Reshaping a minibinder for angiopoietin-related protein 3

The target is the fibrinogen C-terminal domain of human angiopoietin-related protein 3: VKHDGIPAECTTIYNRGEHTSGMYAIRPSNSQVFHVYCDVISGSPWTLIQHRIDGSQNFNETWENYKYGFGRLDGEFWLGLEKIYSIVKQSNYVLRIELEDWKDNKHYIEYSFYLGNHETNYTLHLVAITGNVPNAIPENKDLVFSTWDHKAKGHFNCPEGYSGGWWWHDECGENNLNGKYNKPRAKSKPERRRGLSWKSQNGRLYSIKSTKMLIHPTD

The starting binder has 67 residues: MLSAEELFEKAELKIHKNALRVAEKRGLSEEEILGLLRRMGEIMSSAGYDFSFDPENGYEIRQRRRR

Predicted complex (target, then binder):
């Protein structure tokens, strides 16, 4: 028996028998059809919403491009805040962040979270559930998304100083998975680094080679 | 002052309830679950409520007696 409808998200595809990681068309409830990458991790289907690999994609993008997406699903990309919202409004979701540093250490952390719509500038709330890296994203705060050309109050120079679009808090912080990609070279600067990095609550700065941001429904 | 029901409709407490559901479904350790409960309790306390958890009966919320 064939399934004739376009699936609402990656778990529908998986439950219909397609267990291979790859690109698939989905139509979340009351939204348009678009493609996502479904990443099957330990028998669970996750939707990849952000991927950093090698710096080939510029992430210092406009609000419009952060809203609707940019890059390639088979490489580096940002899925788009409207697409992410259309998926996560359907259910309760977990956000998983996977990080690989330049010493090939692999880290992860997972969050329960809420994402607001465009009227809230896609406000993020989250709480850490589990992981093997200390948290770097403030809990118990409204984290409003800003880009250099569309800034929430209090984020005056956050996108300009740290590059990219992100859920900044009042004082910007020093972590941003959408920041400028920095390959290590023979040079080090005496000043603090800006760009793609993870600065945990205990003050440790991780120099990041790759990232994935992934979502999965909990219902 | 919000009612207990209104309090749990707020985004930050709703996501904590989901975190606990995930923790149970995945069989996370008691230590991890207690850590989530402590953080939820901190939010409740800042909102003027006392919070307690009994594994068999769930959690209880009471409006704090002092003002």
């Amino acid at each position: 028996v064939k399934h004739d409808g376009i699936p609402a998200e990656c778990t529908t595809i998986y439950n219909r028998g397609e267990h291979t990681s790859g690109m698939y068309a989905i139509r979340p409830s009351n939204s348009q059809v678009f493609h996502v990458y479904c990443d099957v991790i330990s028998g669970s289907p996750w939707t990849l919403i952000q991927h950093r690999i090698d710096g080939s994609q510029n992430f210092n993008e406009t609000w419009e491009n952060y809203k609707y997406g940019f890059g390639r699903l088979d490489g580096e990309f940002w899925l788009g805040l409207e697409k992410i919202y259309s998926i996560v409004k359907q259910s309760n979701y977990v956000l998983r962040i996977e990080l690989e540093d330049w010493k090939d250490n692999k880290h992860y952390i997972e969050y329960s979270f809420y994402l607001g719509n465009h009227e809230t500038n896609y406000t993020l709330h989250l709480v850490a559930i589990t992981g093997n890296v200390p948290n770097a994203i403030p809990e118990n705060k409204d984290l409003v998304f800003s880009t250099w050309d569309h800034k929430a109050k209090g984020h005056f120079n956050c996108p300009e100083g740290y590059s990219g679009g992100w859920w900044w808090h009042d004082e910007c912080g020093e972590n941003n998975l959408n920041g400028k990609y920095n390959k290590p070279r023979a040079k080090s600067k005496p000043e603090r680094r800006r760009g793609l990095s993870w600065k945990s609550q205990n003050g440790r700065l991780y120099s990041i080679k790759s990232t994935k941001m992934l979502i999965h429904p909990t219902d | 002052m919000l009612s207990a029901e209104e309090l749990f409709e707020k985004a930050e407490l709703k996501i904590h309830k989901n975190a606990l559901r995930v923790a149970e479904k995945r069989g996370l350790s008691e230590e991890e679950i207690l850590g989530l409960l402590r953080r939820m309790g901190e939010i409740m306390s800042s909102a003027g409520y006392d919070f307690s958890f009994d594994p068999e009966n769930g959690y209880e919320i009471r409006q704090r007696r002092r003002r």

The site spans target strands carrying Val94, Ser112, Tyr114, His125, Val127 and Ile129, bordered by polar loops. The binder's first helix lies on the strands, and its second reaches the target loop around Asn140. Nothing here is measured: structures and outcomes alike are computed predictions. Each mutant is built on and compared with the reference, the best design so far.

1. Q: Do E12G, N18S, A19Y and D54E render the binder less effective? Binder Glu12 grazes target His125 and Asn140, Asn18 hydrogen-bonds to target Ser112 and Thr218, Ala19 rests on target Ile129, and Asp54 has no lasting contact. A: Yes, it is predicted to be far less effective. No reliable pose emerges. Glycine may loosen the helix, or tyrosine may need more room than alanine leaves.

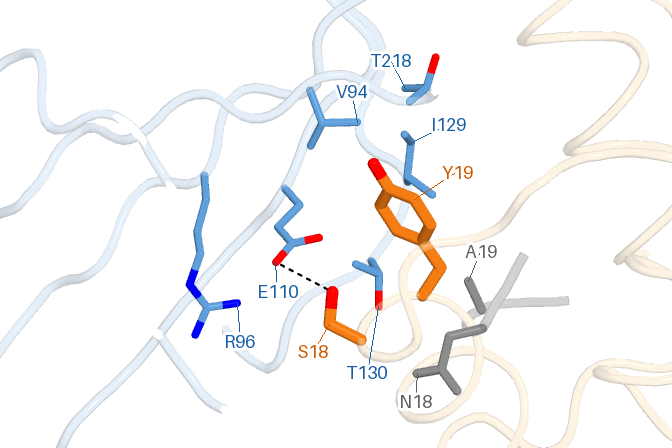
N18S and A19Y near target Val94, Ile129 and Thr218, with the old binder overlaid on the new pose, old side chains gray, new ones orange and target residues blue. In every panel, a dashed line is a polar contact in that particular model; the discussion ignores those that don't recur across predictions.

2. Q: Are V22F and R26Y better, worse or equivalent for binding? In the binder's first helix, Val22 nestles against target Val94, Ile129 and Thr218, while Arg26 forms a salt bridge with target Glu110. A: Far worse, by prediction. The binder's placement becomes uncertain. Phenylalanine may crowd valine's niche, and tyrosine lacks the charge to replace arginine.

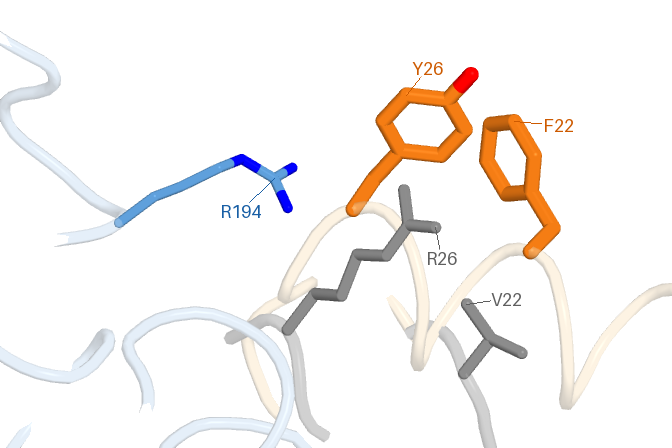
R26Y and V22F with target Arg194, the old binder superimposed on the new pose.

3. Q: What do N18D, A19F and R39Y do to affinity? Binder Asn18 and Ala19 meet target Ser112 and Ile129, while Arg39, on the second helix, bonds to the target's Ala128 backbone and Glu139. A: They sharply reduce predicted affinity. There is no dependable complex to inspect, but extra bulk at 19 and altered polar partners are plausible causes.

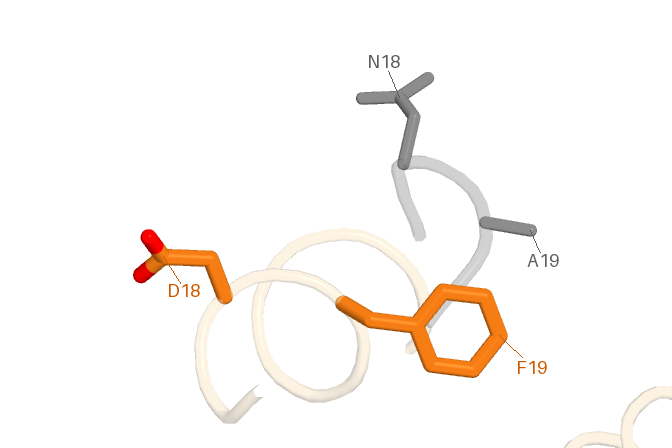
N18D and A19F, the old binder overlaid on the new pose, with no target residue close enough to draw.

4. Q: Do I15Y, H16N and V22Y strengthen the binder's hold? Binder Ile15 lies centrally among target Phe113, Tyr114 and His125, His16 touches target Val127, and Val22 sits against target Val94. A: No, modelled binding gets much weaker. The pose is unreliable, perhaps because two tyrosines fit poorly where smaller aliphatic side chains sat.

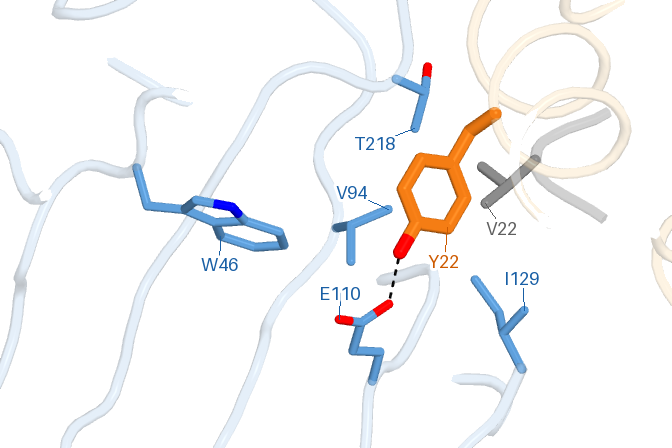
V22Y with target Trp46, Val94, Glu110, Ile129 and Thr218.

5. Q: Do E12G, I15L, N18S and E24K make the binder less effective? Binder Glu12 brushes target His125, Ile15 and Asn18 both engage target Ser112, and Glu24 has no steady partner. A: Yes, far less effective in the prediction. No trustworthy contacts remain to explain it, although glycine's flexibility could contribute.

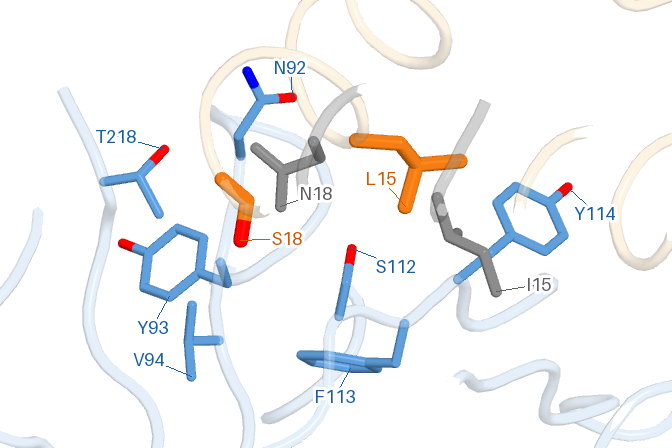
I15L and N18S among target Asn92, Ser112, Phe113 and Tyr114.

6. Q: Do A11M and N18S give a better, worse or equivalent binder? Binder Ala11 leans on target Tyr114, and Asn18 lies against target Asn92 while bonding to Ser112 and Thr218. A: A much worse predicted binder. Without a clear pose, the effect of lengthening one side chain cannot be separated from that of shortening the other.

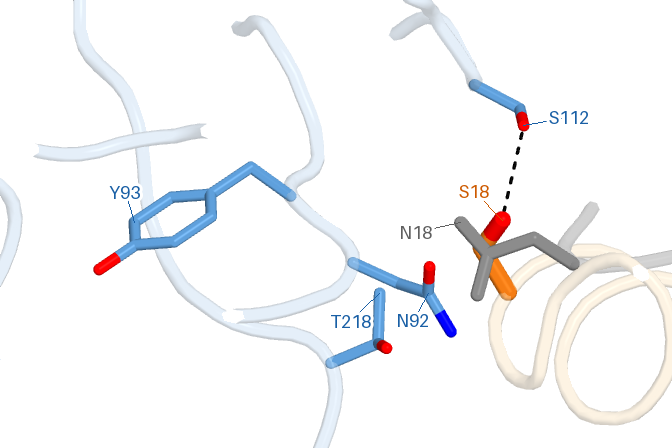
N18S beside target Asn92, Tyr93, Ser112 and Thr218.

7. Q: What happens to affinity with E12H, K14P, I15W and V22F? Binder Ile15 and Val22 cover the target's strands, Glu12 skims its surface, and Lys14 makes no consistent contact. A: Computed affinity falls steeply. The binder finds no convincing position. Proline tends to break helices, and the two large aromatics may add crowding.

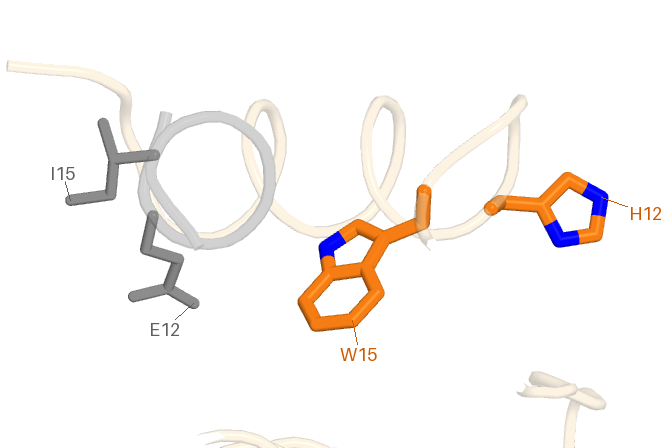
I15W and E12H, the old binder superimposed on the new pose, with no target residue in drawing range.

8. Q: Do A11R and I43V tighten the binder's grip? Binder Ala11 touches target Tyr114, and Ile43, on the second helix, touches target Asn140. A: Yes, predicted binding strengthens, and this mutant becomes the reference. Arg11 keeps target Tyr114, adds His125 and forms a salt bridge with Asp142. Val43 retains its contact, and binder Glu12 gains a hydrogen bond to target His125. The new charge pair is a plausible explanation, though neither mutation is tested alone.

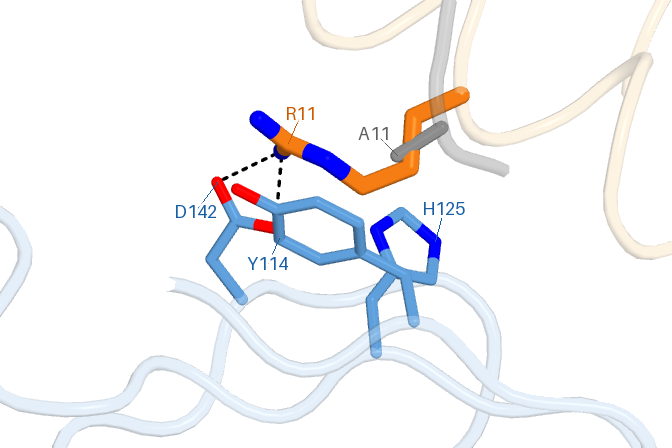
A11R with target Tyr114, His125 and Asp142.

9. Q: Do I15L and N18S render this reference less effective? Binder Ile15 contacts target Ser112, Phe113 and His125 through Val127, while Asn18 now simply rests on target Asn92. A: Yes, it is expected to bind far less well. Both changes are chemically modest, and the uncertain pose offers no explanation.

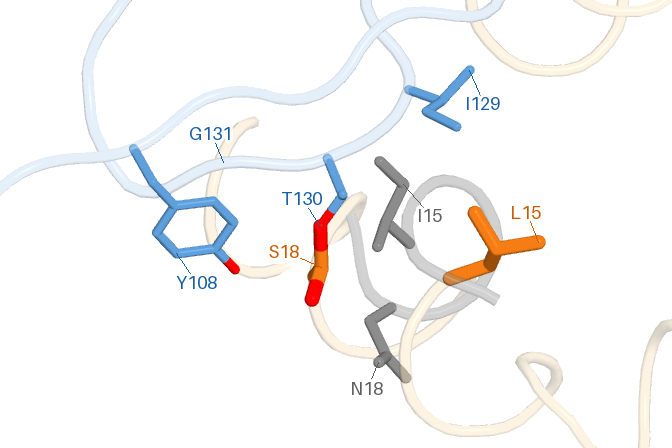
I15L and N18S near target Tyr108, Ile129 and Thr130, the old binder overlaid on the new pose.

10. Q: How do R11L, N18S, A19Y and E24K rate: better, worse or equivalent? Binder Arg11 pairs with target Asp142, Asn18 and Ala19 touch target Asn92 and Ile129, and Glu24 lacks a regular partner. A: Far worse for predicted binding. The binder shifts. Tyr19 bonds to the backbones of target Tyr93 and Phe113, and Ser18 to target Asn92 and Thr218, but Leu11 has no stable contact and Ile15 loses its backbone bond to target Ser112. Accommodating tyrosine may displace the helix, costing more than the new contacts repay.

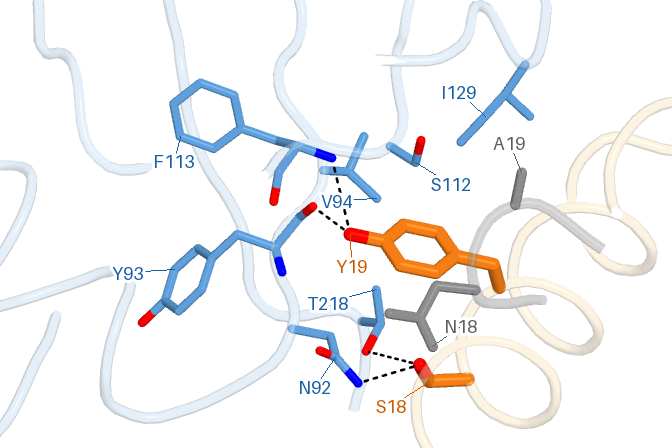
A19Y and N18S among target Asn92, Tyr93, Phe113, Ile129 and Thr218.

11. Q: What do F8N, R11W and A19D do to affinity? Binder Phe8 and Arg11 both reach target His125 and Asp142, and Ala19 faces target Ile129. A: They greatly reduce predicted affinity. The pose is unresolved. Tryptophan cannot supply the salt bridge, and aspartate would probably be costly against a hydrophobic neighbour.

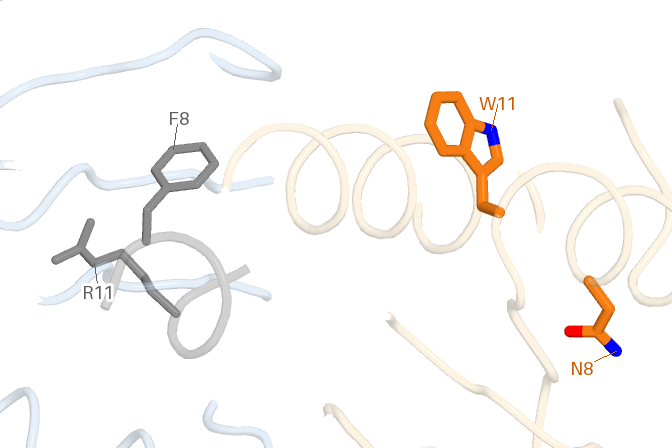
R11W and F8N, the old binder laid over the new pose, with no target residue near enough to show.

12. Q: Do R11H, A19S, R26T and E32H strengthen binding? Binder Arg11 and Arg26 pair with target Asp142 and Glu110, Ala19 meets target Ile129, and Glu32 hydrogen-bonds to target Thr130. A: No, computed binding gets far weaker. No credible arrangement appears, possibly because salt bridges toward both ends of the first helix go at once.

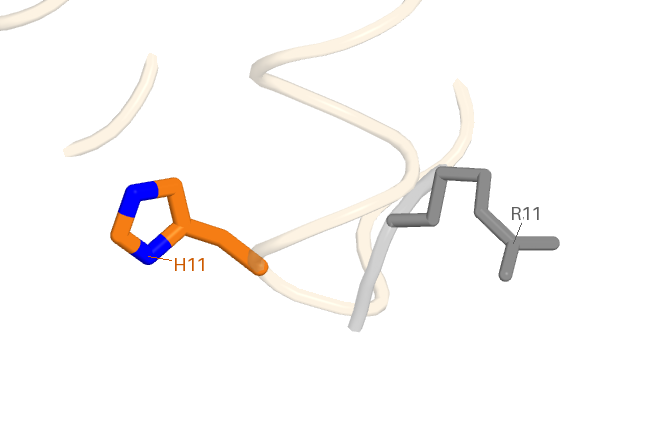
R11H, the old binder overlaid on the new pose, with no target residue close enough to include.

13. Q: Do E12A, I15L, K25E and P55E make the binder less effective? Binder Glu12 hydrogen-bonds to target His125, Ile15 occupies the centre, Lys25 bonds to the target's Thr218 backbone, and loop residue Pro55 has no persistent contact. A: No, it is predicted to be slightly more effective, and becomes the reference. Leu15 keeps the backbone bond to target Ser112 and lies against Phe113, Tyr114 and His125. Ala12 and Glu25 only skim the target, while binder Arg11 gains a hydrogen bond to target His125, which may compensate.

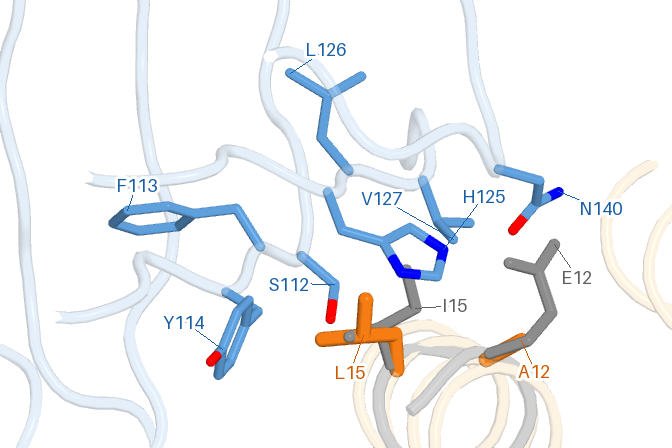
I15L and E12A with target Ser112, Phe113, Tyr114, His125 and Asn140.

14. Q: Is a mutant with F8R, R11L, L15I and N18S better, worse or equivalent? Binder Phe8 covers target His125 and Asn140 through Asp142, Arg11 bonds to target His125 and Asp142, Leu15 sits centrally, and Asn18 bonds to target Asn92. A: A worse predicted binder. Arg8 takes over the salt bridge, Leu11 touches only target Tyr114, Ile15 stays well packed, and Ser18 makes scant contact. Keeping the charge pair apparently cannot replace the packing of Phe8 and Arg11.

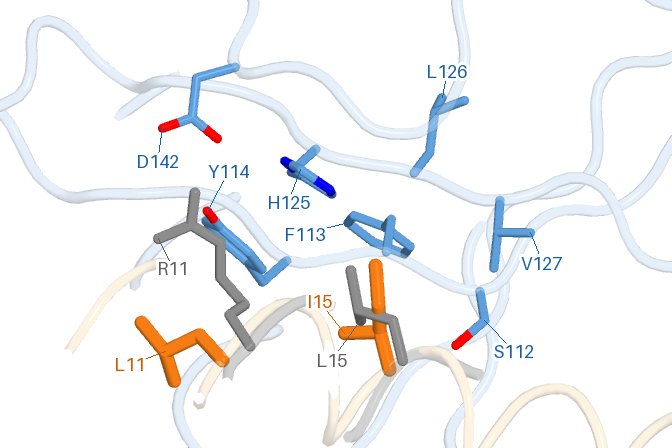
L15I and R11L with target Ser112, Tyr114, His125 and Asp142.

15. Q: How do L15F, R21H and V43H affect affinity? Binder Leu15 rests on target Phe113, Tyr114 and His125, Arg21 hydrogen-bonds to target Thr218, and Val43 grazes target Asn140. A: They reduce modelled affinity. Phe15 and His43 broaden their contacts and His21 keeps a bond to the target's backbone, but binder Phe8 comes away from target His125, Asn140 and Lys141. The larger side chains may gain their contacts at its expense.

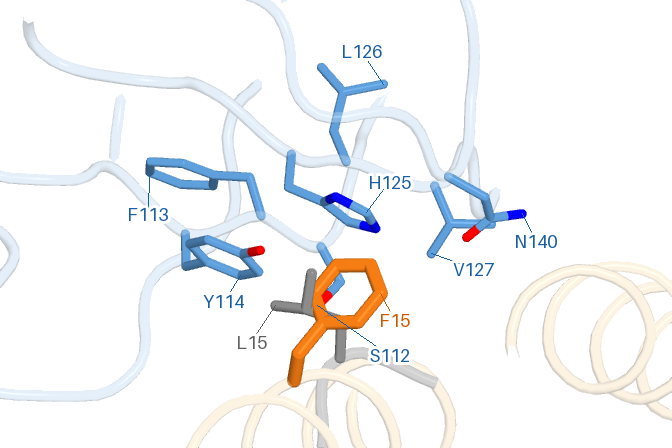
L15F among target Ser112, Phe113, Tyr114, His125 and Val127.

16. Q: Do N18S, N57D and G58D strengthen the binder's hold? Binder Asn18 hydrogen-bonds to target Asn92, while Asn57 and Gly58, in a binder strand, make no sustained contact. A: Yes, predicted binding strengthens slightly, giving a new reference. Ser18 hardly meets the target, and binder Arg21 and Glu32 each lose a hydrogen bond. However, binder Leu15 and Met40 both settle against target Val127, which may outweigh those losses.

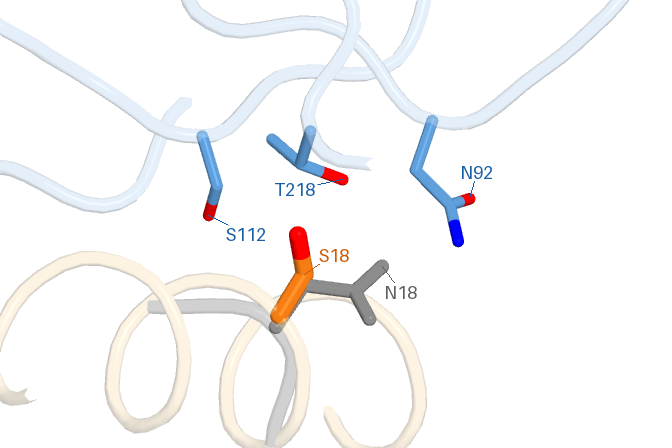
N18S beside target Asn92, Ser112 and Thr218.

17. Q: Do F8L, R26I and R39W render the binder less effective? Binder Phe8 covers target His125 and the Asn140 loop, Arg26 pairs with target Glu110, and Arg39 bonds to the target's Ala128 backbone. A: Yes, far less effective by prediction. The binder cannot be placed reliably, perhaps because two polar anchors and an aromatic contact are removed together.

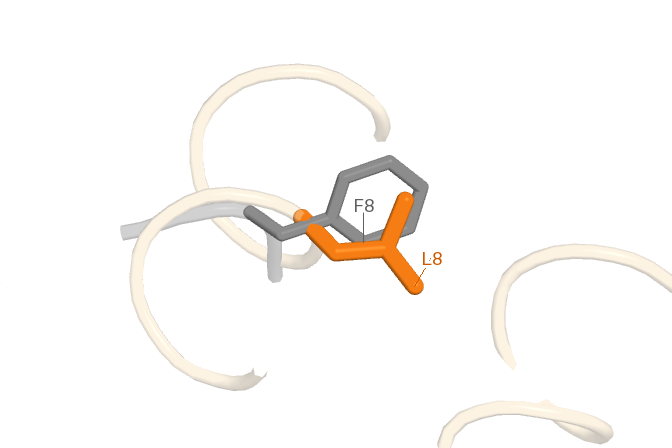
F8L, the old binder superimposed on the new pose, with no target residue near enough to draw.

Mutant 16 is the best design overall: MLSAEELFEKRALKLHKSALRVAEERGLSEEEILGLLRRMGEVMSSAGYDFSFDEEDDYEIRQRRRR

It carries A11R, E12A, I15L, N18S, K25E, I43V, P55E, N57D and G58D. Its interface is modelled with confidence, and it is predicted to bind far better than the start.

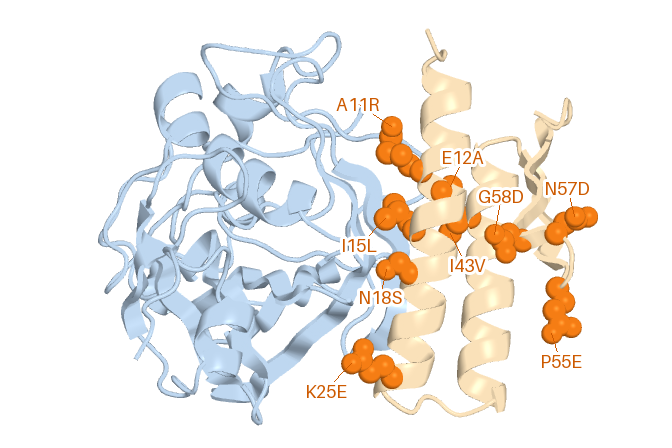
The final complex, with the target pale blue, the binder pale orange and side chains that differ from the start as orange spheres.

What does this target want? The predictions favor a helix with a compact hydrophobic middle: leucine or isoleucine at binder position 15, its backbone bonded to target Ser112, followed by small Ala19 and Val22 against target Ile129. Positive charges flank this patch, with binder Arg11 reaching target Asp142 and binder Arg26 reaching target Glu110. Aromatic binder Phe8 covers target His125 and the adjoining loop. From the second helix, Arg39 bonds to the target's backbone, Met40 meets target Val127, and Val43, Ser46 and Ala47 gather around target Asn140.

The predictions disfavor mutants that put aromatics at binder positions 15, 19 or 22, introduce glycine or proline into the first helix, or remove Phe8 or the anchoring arginines, although these changes always come with others. Context matters too: Leu15 with Ser18 fares very poorly in mutants 5 and 9 yet appears in the best design, so even conservative mutations are best judged in the sequence that will carry them.